# Side-chain substitutions in a minibinder against maleylpyruvate isomerase

The target is maleylpyruvate isomerase from Actinomycetes, or possibly one domain of it: MSAPTRTARSVVSDLGVMEREAGMAMATVVSLADDELDRPTGCADWTRADLVTHLTRGAHELADLVGPVSERPTAASTSARELARALDAANRRLSAALSRLRHGAEQETVEVPSYGEVSVYALPALRTAELVVHHHDLSTTWEWHEAAPDALVDAIEARVLRMRAEPTGPGLQVVAREGEEWTVGDGVHRIEGYYEELLPFLARGEVEPGLRIVGEPPTLPAW

The starting design is a 63-residue minibinder: DLNLDDFYSVRIIEQPGKTITIGYNENGKKYLVHVEIVDGDDVDIYIFYFDEDGELLYSTFVS

Folding the sequences together gives this model.
């Protein structure tokens, strides 16, 4: 009998990583000026306001999956102050909803759009991936290597889970020089690099100088 | 409020209704970010503390 994907100790660490990365993104969000809200981001078609709203909605959607929670406001915010308050509240609501995982939920699963059925223990990493990738989209000065290794690993794992759920995606063997490996499908496309080289490729198709791709580069699903 | 003597250097950014104070350590990394947002009589304060590698240690929100 296989053990669950993540242990109780692993989920505590992953919750800490998620909460730290939420705070890192909040530091950027509270620094946004009102006149910057309509500026584009690294996420095509989205302004900074759209991206912060997306992060807020995503936190609420995950919180809703893990238990009955009160309704949330659905009105869009047009000021930087309101956007920051909304994201902070949504992050706190998600942390509260996930706090019960510390007490055990190893056999519990949940259906997550784009990921299919996953262990509830995967939810902190799924959120961390949204936070790391979109924090990069919000900030022109934040480089991938500035994300902590544990946040990068969790984001990579979340991307791997999403790709495993995609029936038409390529087979990948993802090899971190730090020592981890992940297999998607038949593993025919070998991609090797440090965490900060792997995540930009897996999330955005961006090839950092140190990334090694054996053979022809695969086309990845959109993030 | 904020004790600026604890930092190697400080950058202050003033915007309408917002003051951002960034404290740096001797390696040029952010050590603290303090954001005060004033809207009429309402004041929101966010404070973020970072370790020497730039990772968040602690944050608070006061309204």
């Amino acid at each position: 009998m296989s053990a669950p994907t993540r242990t109780a100790r692993s989920v505590v660490s992953d919750l800490g990583v998620m909460e730290r990365e939420a705070g890192m993104a909040m530091a950027t969000v509270v620094s946004l000026a009102d006149d910057e809200l309509d500026r584009p981001t690294g996420c095509a078609d989205w302004t900074r306001a759209d991206l912060v709203t997306h992060l807020t909605r995503g936190a609420h959607e995950l919180a809703d999956l893990v238990g009955p929670v009160s309704e949330r406001p659905t009105a869009a915010s047009t000021s930087a102050r309101e956007l920051a308050r909304a994201l902070d509240a949504a992050n706190r609501r998600l942390s509260a909803a996930l706090s019960r995982l510390r007490h055990g939920a190893e056999q519990e699963t949940v259906e997550v759009p784009s990921y299919g059925e996953v262990s509830v223990y995967a939810l902190p990493a799924l959120r961390t991936a949204e936070l790391v990738v979109h924090h990069h989209d919000l900030s022109t000065t934040w480089e991938w290597h500035e994300a902590a290794p544990d946040a990068l690993v969790d984001a990579i794992e979340a991307r791997v889970l999403r790709m495993r759920a995609e029936p038409t995606g390529p087979g990948l063997q993802v090899v971190a020089r730090e020592g981890e490996e992940w297999t998607v499908g038949d593993g025919v496309h070998r991609i090797e690099g440090y965490y900060e080289e792997l995540l930009p490729f897996l999330a955005r198709g961006e090839v950092e100088p140190g990334l090694r791709i054996v053979g022809e580069p695969p086309t990845l699903p959109a993030w | 409020d904020l004790n600026l003597d604890d930092f190697y250097s400080v950058r202050i950014i003033e915007q309408p209704g917002k003051t951002i104070t960034i404290g740096y350590n001797e390696n040029g990394k952010k050590y603290l970010v303090h954001v005060e947002i004033v809207d009429g009589d309402d004041v929101d304060i966010y404070i973020f503390y970072f370790d020497e590698d730039g990772e968040l240690l602690y944050s608070t929100f006061v309204s």

## The site

The binder lays a β-sheet across two target helices. One helix and the loop after it offer a mostly nonpolar surface that includes G23, M24, M26, A27, V30 and A33. The other helix presents the positively charged R81 and R85. At the start, binder residues V35, Y46, F48, F50 and L56 cover the nonpolar surface, while D39 and D44 pair with the arginines.

All structures and outcomes here are computed predictions, and none comes from a binding experiment. Each trial alters the working design, meaning the best variant so far, and is compared with it.

## Trial 1: D39F and D44E

Together, D39F and D44E are expected to reduce affinity sharply. On strand 3, F39 still lies against target R81 but cannot form the aspartate's salt bridge. On strand 4, the longer E44 keeps the bridges to target R81 and R85, while binder S63 loses its hydrogen bond to R85. The lost polar contacts may explain the drop, though neither substitution is tested alone.

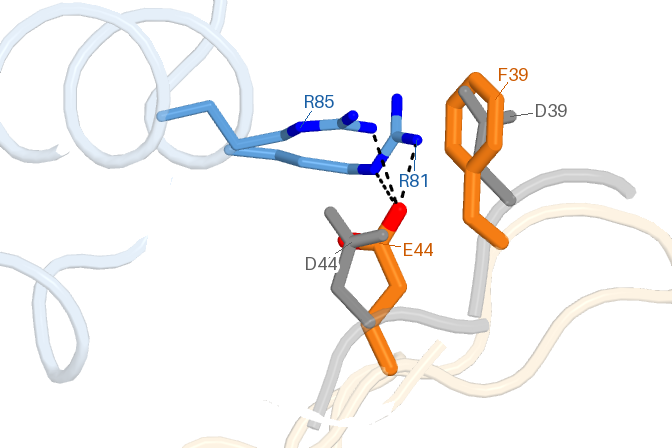
D39F and D44E beside target R81 and R85, with old side chains in gray, new ones in orange and target residues in blue. These views use one predicted model apiece and draw its polar contacts as dashes; the description keeps to bonds found in a majority of the models.

## Trial 2: F48V and F50I

The variant with F48V and F50I ranks far lower. Both phenylalanines project from strand 4, with F48 covering target M26, A27 and V30, and F50 meeting M24. Valine and isoleucine suit a strand but may be too short to reach this surface. The variant cannot be placed reliably on the target, so its contacts are unknown.

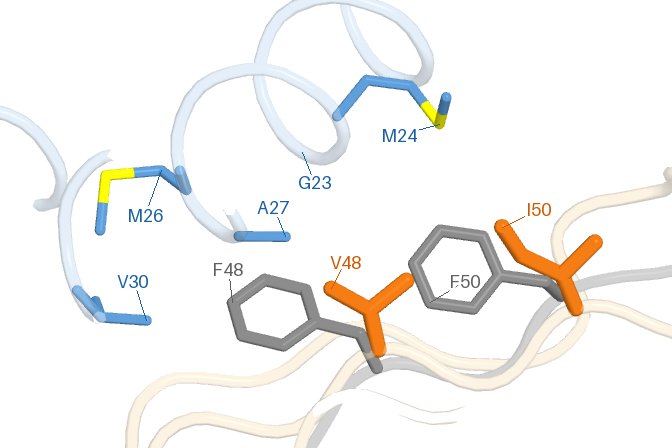
F48V and F50I, overlaid on the earlier design's pose, near target M24, M26, A27 and V30.

## Trial 3: D42V and Y46V

D42V and Y46V, both on strand 4, are predicted to diminish binding greatly. D42 only grazes target R81, whereas the Y46 ring rests on M26 and V30. Removing that ring is the likelier cause, but there is no dependable model of the new complex to check this against.

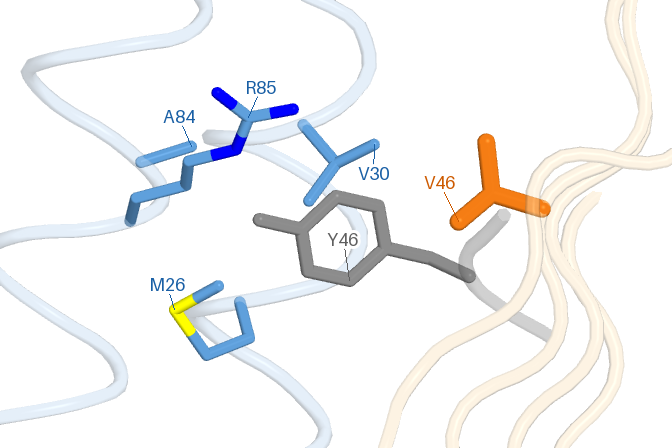
Y46V with target M26, V30, A84 and R85.

## Trial 4: I37F

The single substitution I37F is expected to enhance affinity. From strand 3, isoleucine reaches only target R81, while phenylalanine also meets V30 and A80 and so spans both helices. Binder D42 gains a backbone hydrogen bond with R81, and D39 loses its contacts with that arginine, salt bridge included. The broader packing apparently outweighs the lost charge pair. F37 enters the working design.

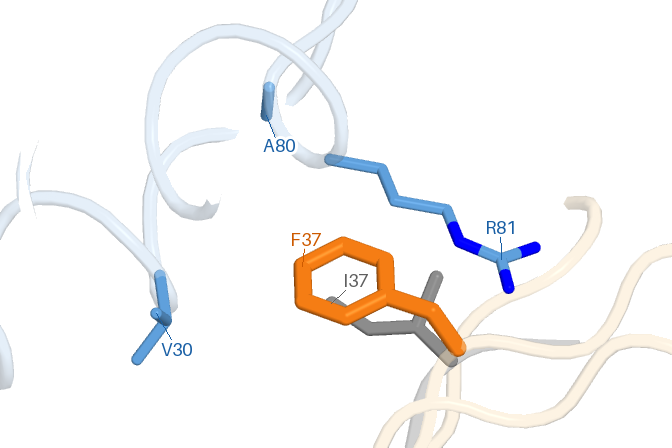
I37F with target V30, A80 and R81.

## Trial 5: Q15E and L56Y

With Q15E and L56Y, the design ranks lower. On strand 1, Q15 sits against target A33, which glutamate hardly reaches. In a binder loop, Y56 keeps leucine's contacts with target G23 and M24 and adds R20. Elsewhere, binder F37 parts from target A80, and binder F50 from M24. The cost could come from placing a charge beside a nonpolar residue or from these packing losses.

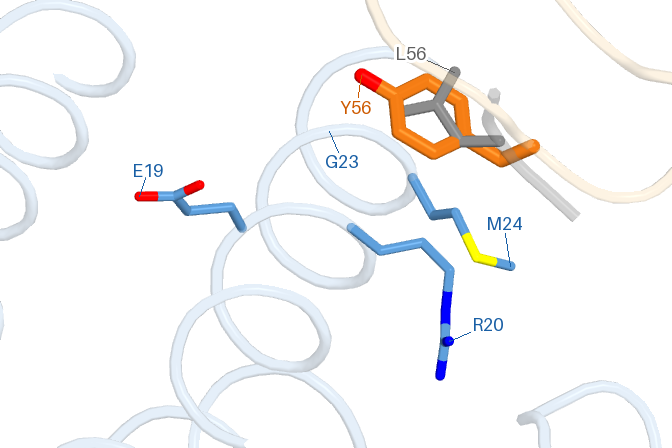
L56Y with target E19, R20, G23 and M24.

## Trial 6: Q15I and F50I

Combining Q15I with F50I is expected to reduce affinity severely. The original side chains touch target A33 and M24, respectively, and the variant has no trustworthy bound arrangement. F50I also appears in trial 2, which suggests that isoleucine is poorly tolerated here, although it has a partner substitution both times.

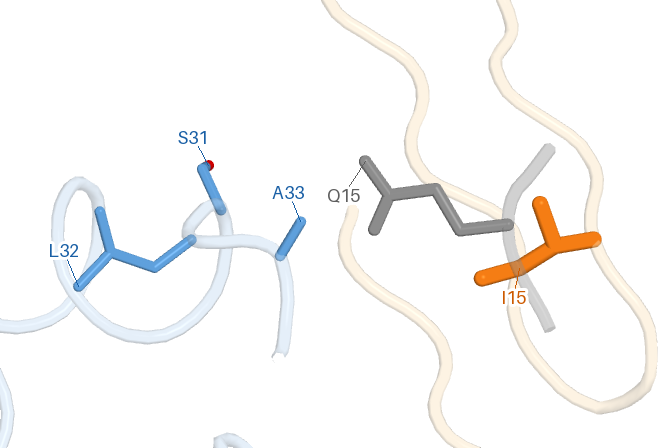
Q15I, overlaid on the earlier design's pose, near target S31, L32 and A33.

## Trial 7: F37E and F48M

F37E with F48M ranks far below the working design. This pair removes two rings that share target V30, one extending to A80 and R81 and the other to M26 and A27. Glutamate is a poor match for nonpolar packing, and flexible methionine lacks a ring's flat face. Either could matter, since the prediction leaves the binder's position uncertain.

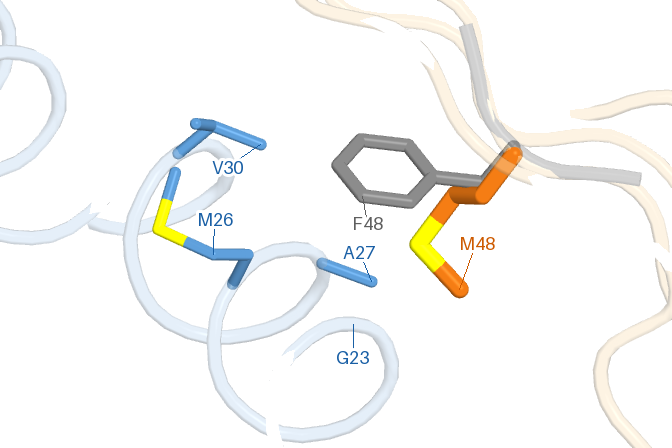
F48M, overlaid on the earlier design's pose, near target G23, M26, A27 and V30.

## Trial 8: L56P

On its own, L56P is predicted to diminish binding markedly. Proline touches target G23 and M24 just as leucine does, so the contacts do not explain the result. Its restricted backbone angles and missing amide hydrogen may strain the binder loop.

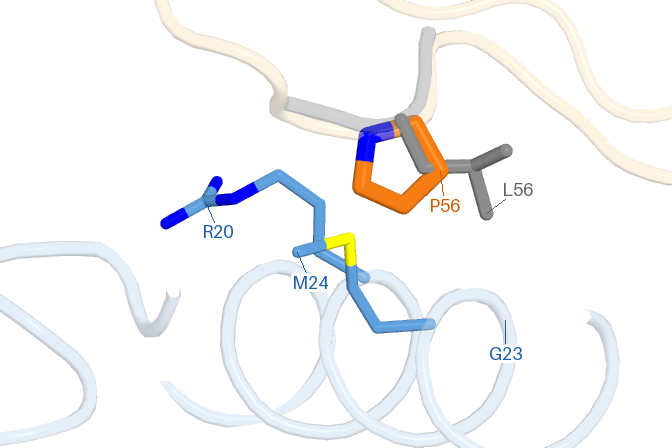
L56P with target R20, G23 and M24.

## Trial 9: F37N

The F37N variant ranks much lower. Where phenylalanine spans target V30, A80 and R81, the small, polar asparagine merely brushes V30. Binder D39 returns to R81, but D42 loses its hydrogen bond there, and Q15 leaves target A33. Together with trial 4, this points to a need for a large nonpolar side chain at position 37.

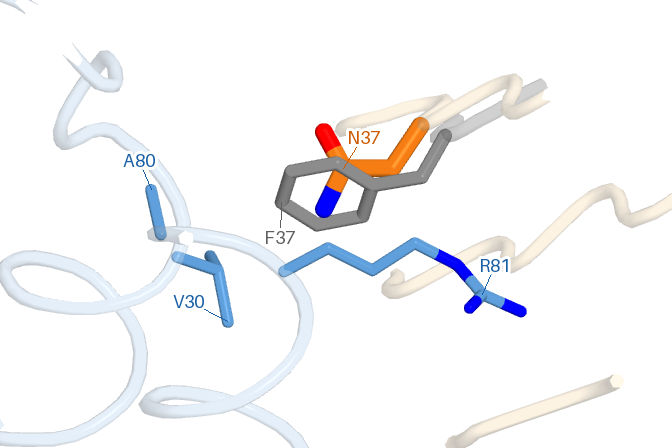
F37N with target V30, A80 and R81.

## Trial 10: Q15Y and K18Y

Introducing Q15Y and K18Y is expected to reduce affinity. Y15 keeps the contact with target A33. On strand 2, K18 donates hydrogen bonds to the target backbone at V30 and L32, whereas Y18 leans on A33 and bonds to the backbone of D34. Binder F37 also slips off V30. Lysine plausibly fits better because its positive charge suits the exposed carbonyls at the end of a helix.

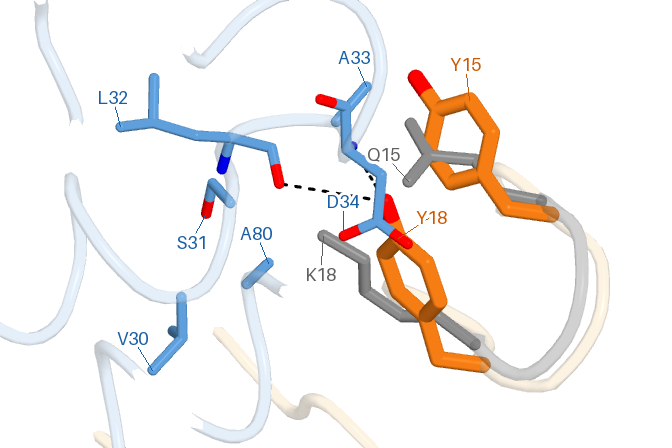
Q15Y and K18Y with target V30, L32, A33 and D34.

## Trial 11: K18T and E55D

The pair K18T and E55D ranks lower. Threonine gives up lysine's bonds to the target backbone and finds no lasting replacement. In a binder loop, E55 forms a salt bridge with target R20 and touches A148, though it lies near the like-charged E21. D55 only skims M24, E146 and A148. Both new side chains are probably too short to reach the old partners.

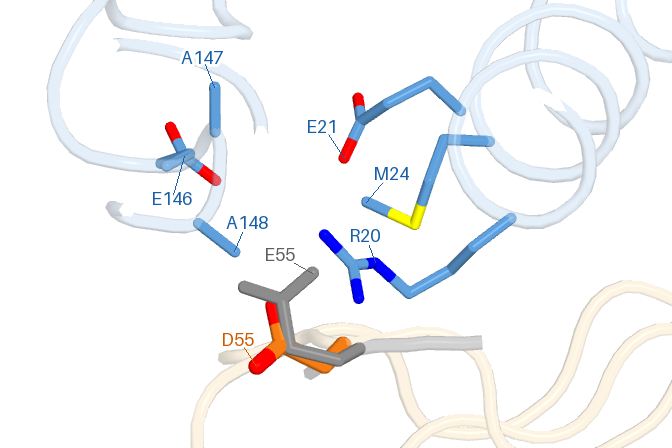
E55D with target R20, E21, M24, E146 and A148.

## Trial 12: Y46F and F61Y

Y46F and F61Y leave predicted affinity about the same. F46 retains target M26 and V30 and also meets A84 and D88. On strand 5, either ring at position 61 makes only glancing contact with target R85, D88 and R92. At position 46, the ring seems to matter more than the hydroxyl. The working design still carries I37F alone.

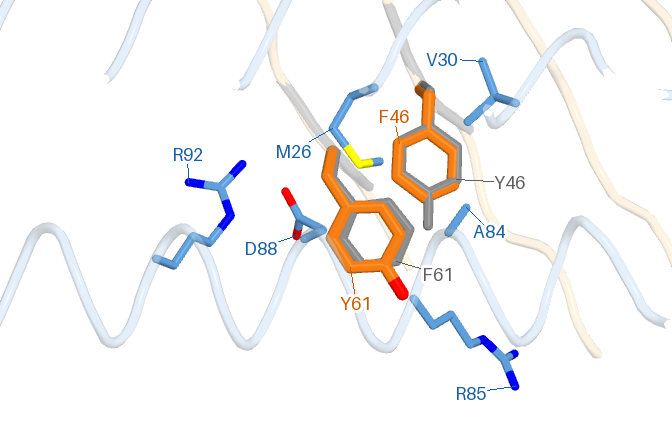
Y46F and F61Y with target M26, V30, A84, R85, D88 and R92.

## Trial 13: L56Y and S59Y

L56Y combined with S59Y is predicted to boost binding. On strand 5, serine has no stable partner, but Y59 lies against target G23 and M26 and hydrogen-bonds to D88. Glycine leaves room for a ring on one helix, and the hydroxyl reaches the other. Y56 again adds target R20, while binder E55 loses its salt bridge to R20 and F50 leaves M24. Because L56Y also occurs in the lower-ranked trial 5, Y59 may be the main contributor, but it is not isolated. Both substitutions are carried forward.

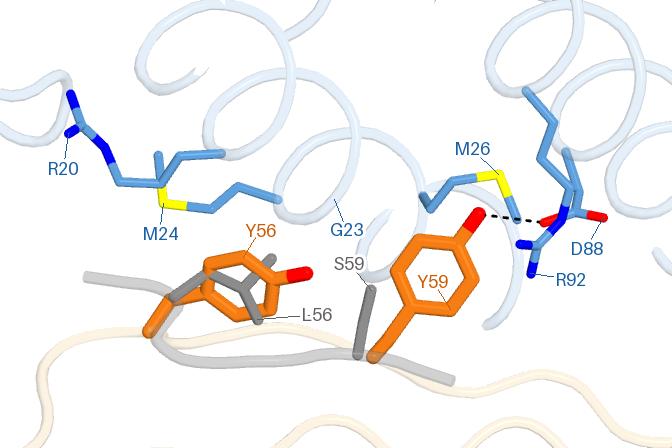
L56Y and S59Y with target R20, G23, M24, M26 and D88.

## Trial 14: I20L and Y46H

I20L and Y46H are expected to reduce affinity substantially. On strand 2, leucine loses isoleucine's contact with target S31. Y46 by now covers target M26, V30 and A84 and hydrogen-bonds to the R85 backbone, while the smaller, more polar histidine keeps only V30. Binder Q15 and S63 also lose their partners, suggesting that the pair loosens the interface broadly.

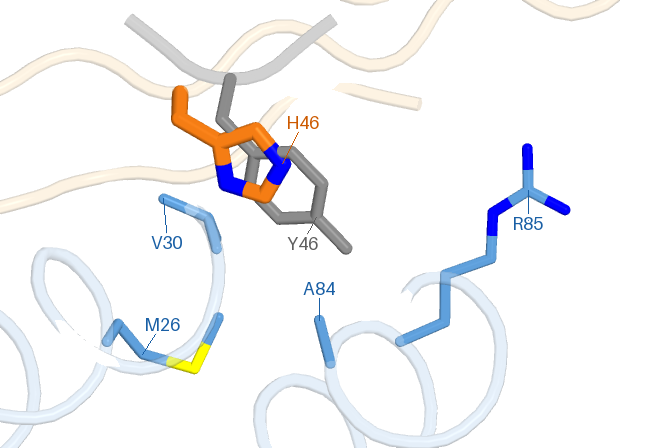
Y46H with target M26, V30, A84 and R85.

## Trial 15: Y31D and F50Y

The design with Y31D and F50Y ranks higher. Binder position 31, on strand 3, makes no consistent target contact with either side chain. F50 has none at this stage, and Y50 only grazes target A27. These contacts do not account for the gain, which might arise within the binder itself. Both substitutions join the working design.

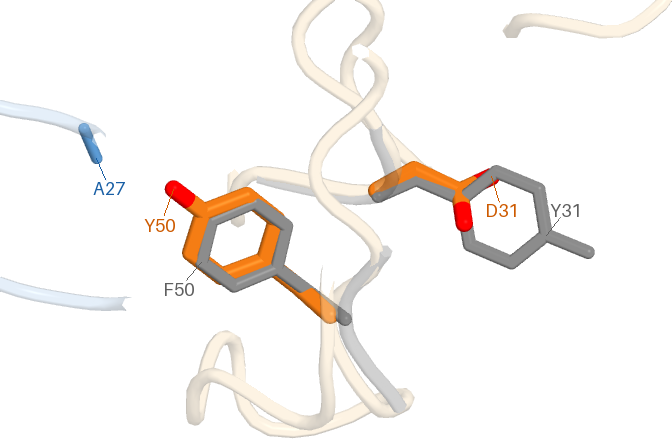
Y31D and F50Y with target A27.

## Trial 16: Y56L and F61L

After Y56L and F61L, the ranking is essentially unchanged. L56 keeps target G23 and M24 while giving up R20, and L61 rests against target D88 as F61 now does. Neither ring appears essential, which fits the idea that Y59 contributes more than Y56 in trial 13. The working design stays as it is.

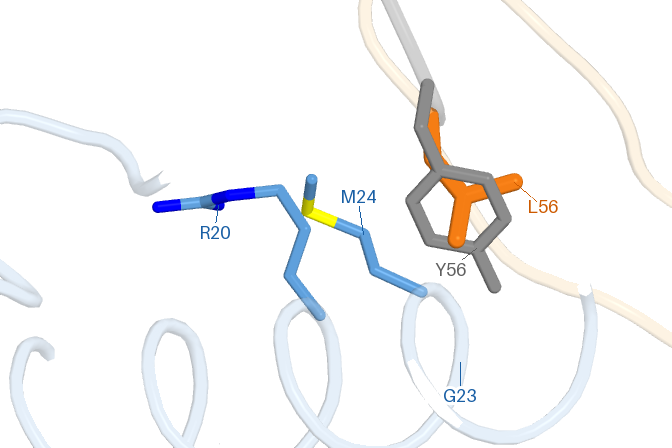
Y56L with target R20, G23 and M24.

## The final design

The best design comes from trial 15 and ranks far higher than the start. It carries Y31D, I37F, F50Y, L56Y and S59Y.

Final sequence: DLNLDDFYSVRIIEQPGKTITIGYNENGKKDLVHVEFVDGDDVDIYIFYYDEDGEYLYYTFVS

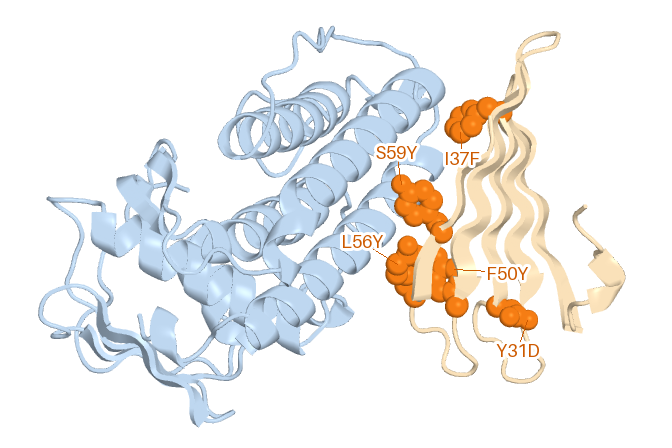
The whole final complex, with the target in pale blue, the binder in pale orange and side chains that differ from the start as orange spheres.

## What this target wants from a binder

The predictions favor a sheet that sets aromatic side chains against the nonpolar patch around target M26 and V30. The clearest case is binder F37, which spans both helices. Paired substitutions also support phenylalanine at 48, tyrosine or phenylalanine at 46, and a tyrosine at 59 that reaches target D88. Position 56 accepts leucine or tyrosine, and 61 tolerates leucine, phenylalanine or tyrosine. Y50 and D31 are favored as a pair, for unclear reasons.

Around this core, the favored design keeps binder K18 bonded to the target backbone, Q15 and I20 against target A33 and S31, and an acidic residue at 44 facing R81 and R85. The salt bridges from binder D39 and E55 appear expendable when packing improves.

The predictions argue most directly against asparagine at 37 and proline at 56. With less certainty, they also disfavor a charge at 15 or 37, smaller side chains at 46, 48 and 50, and replacing the lysine at 18.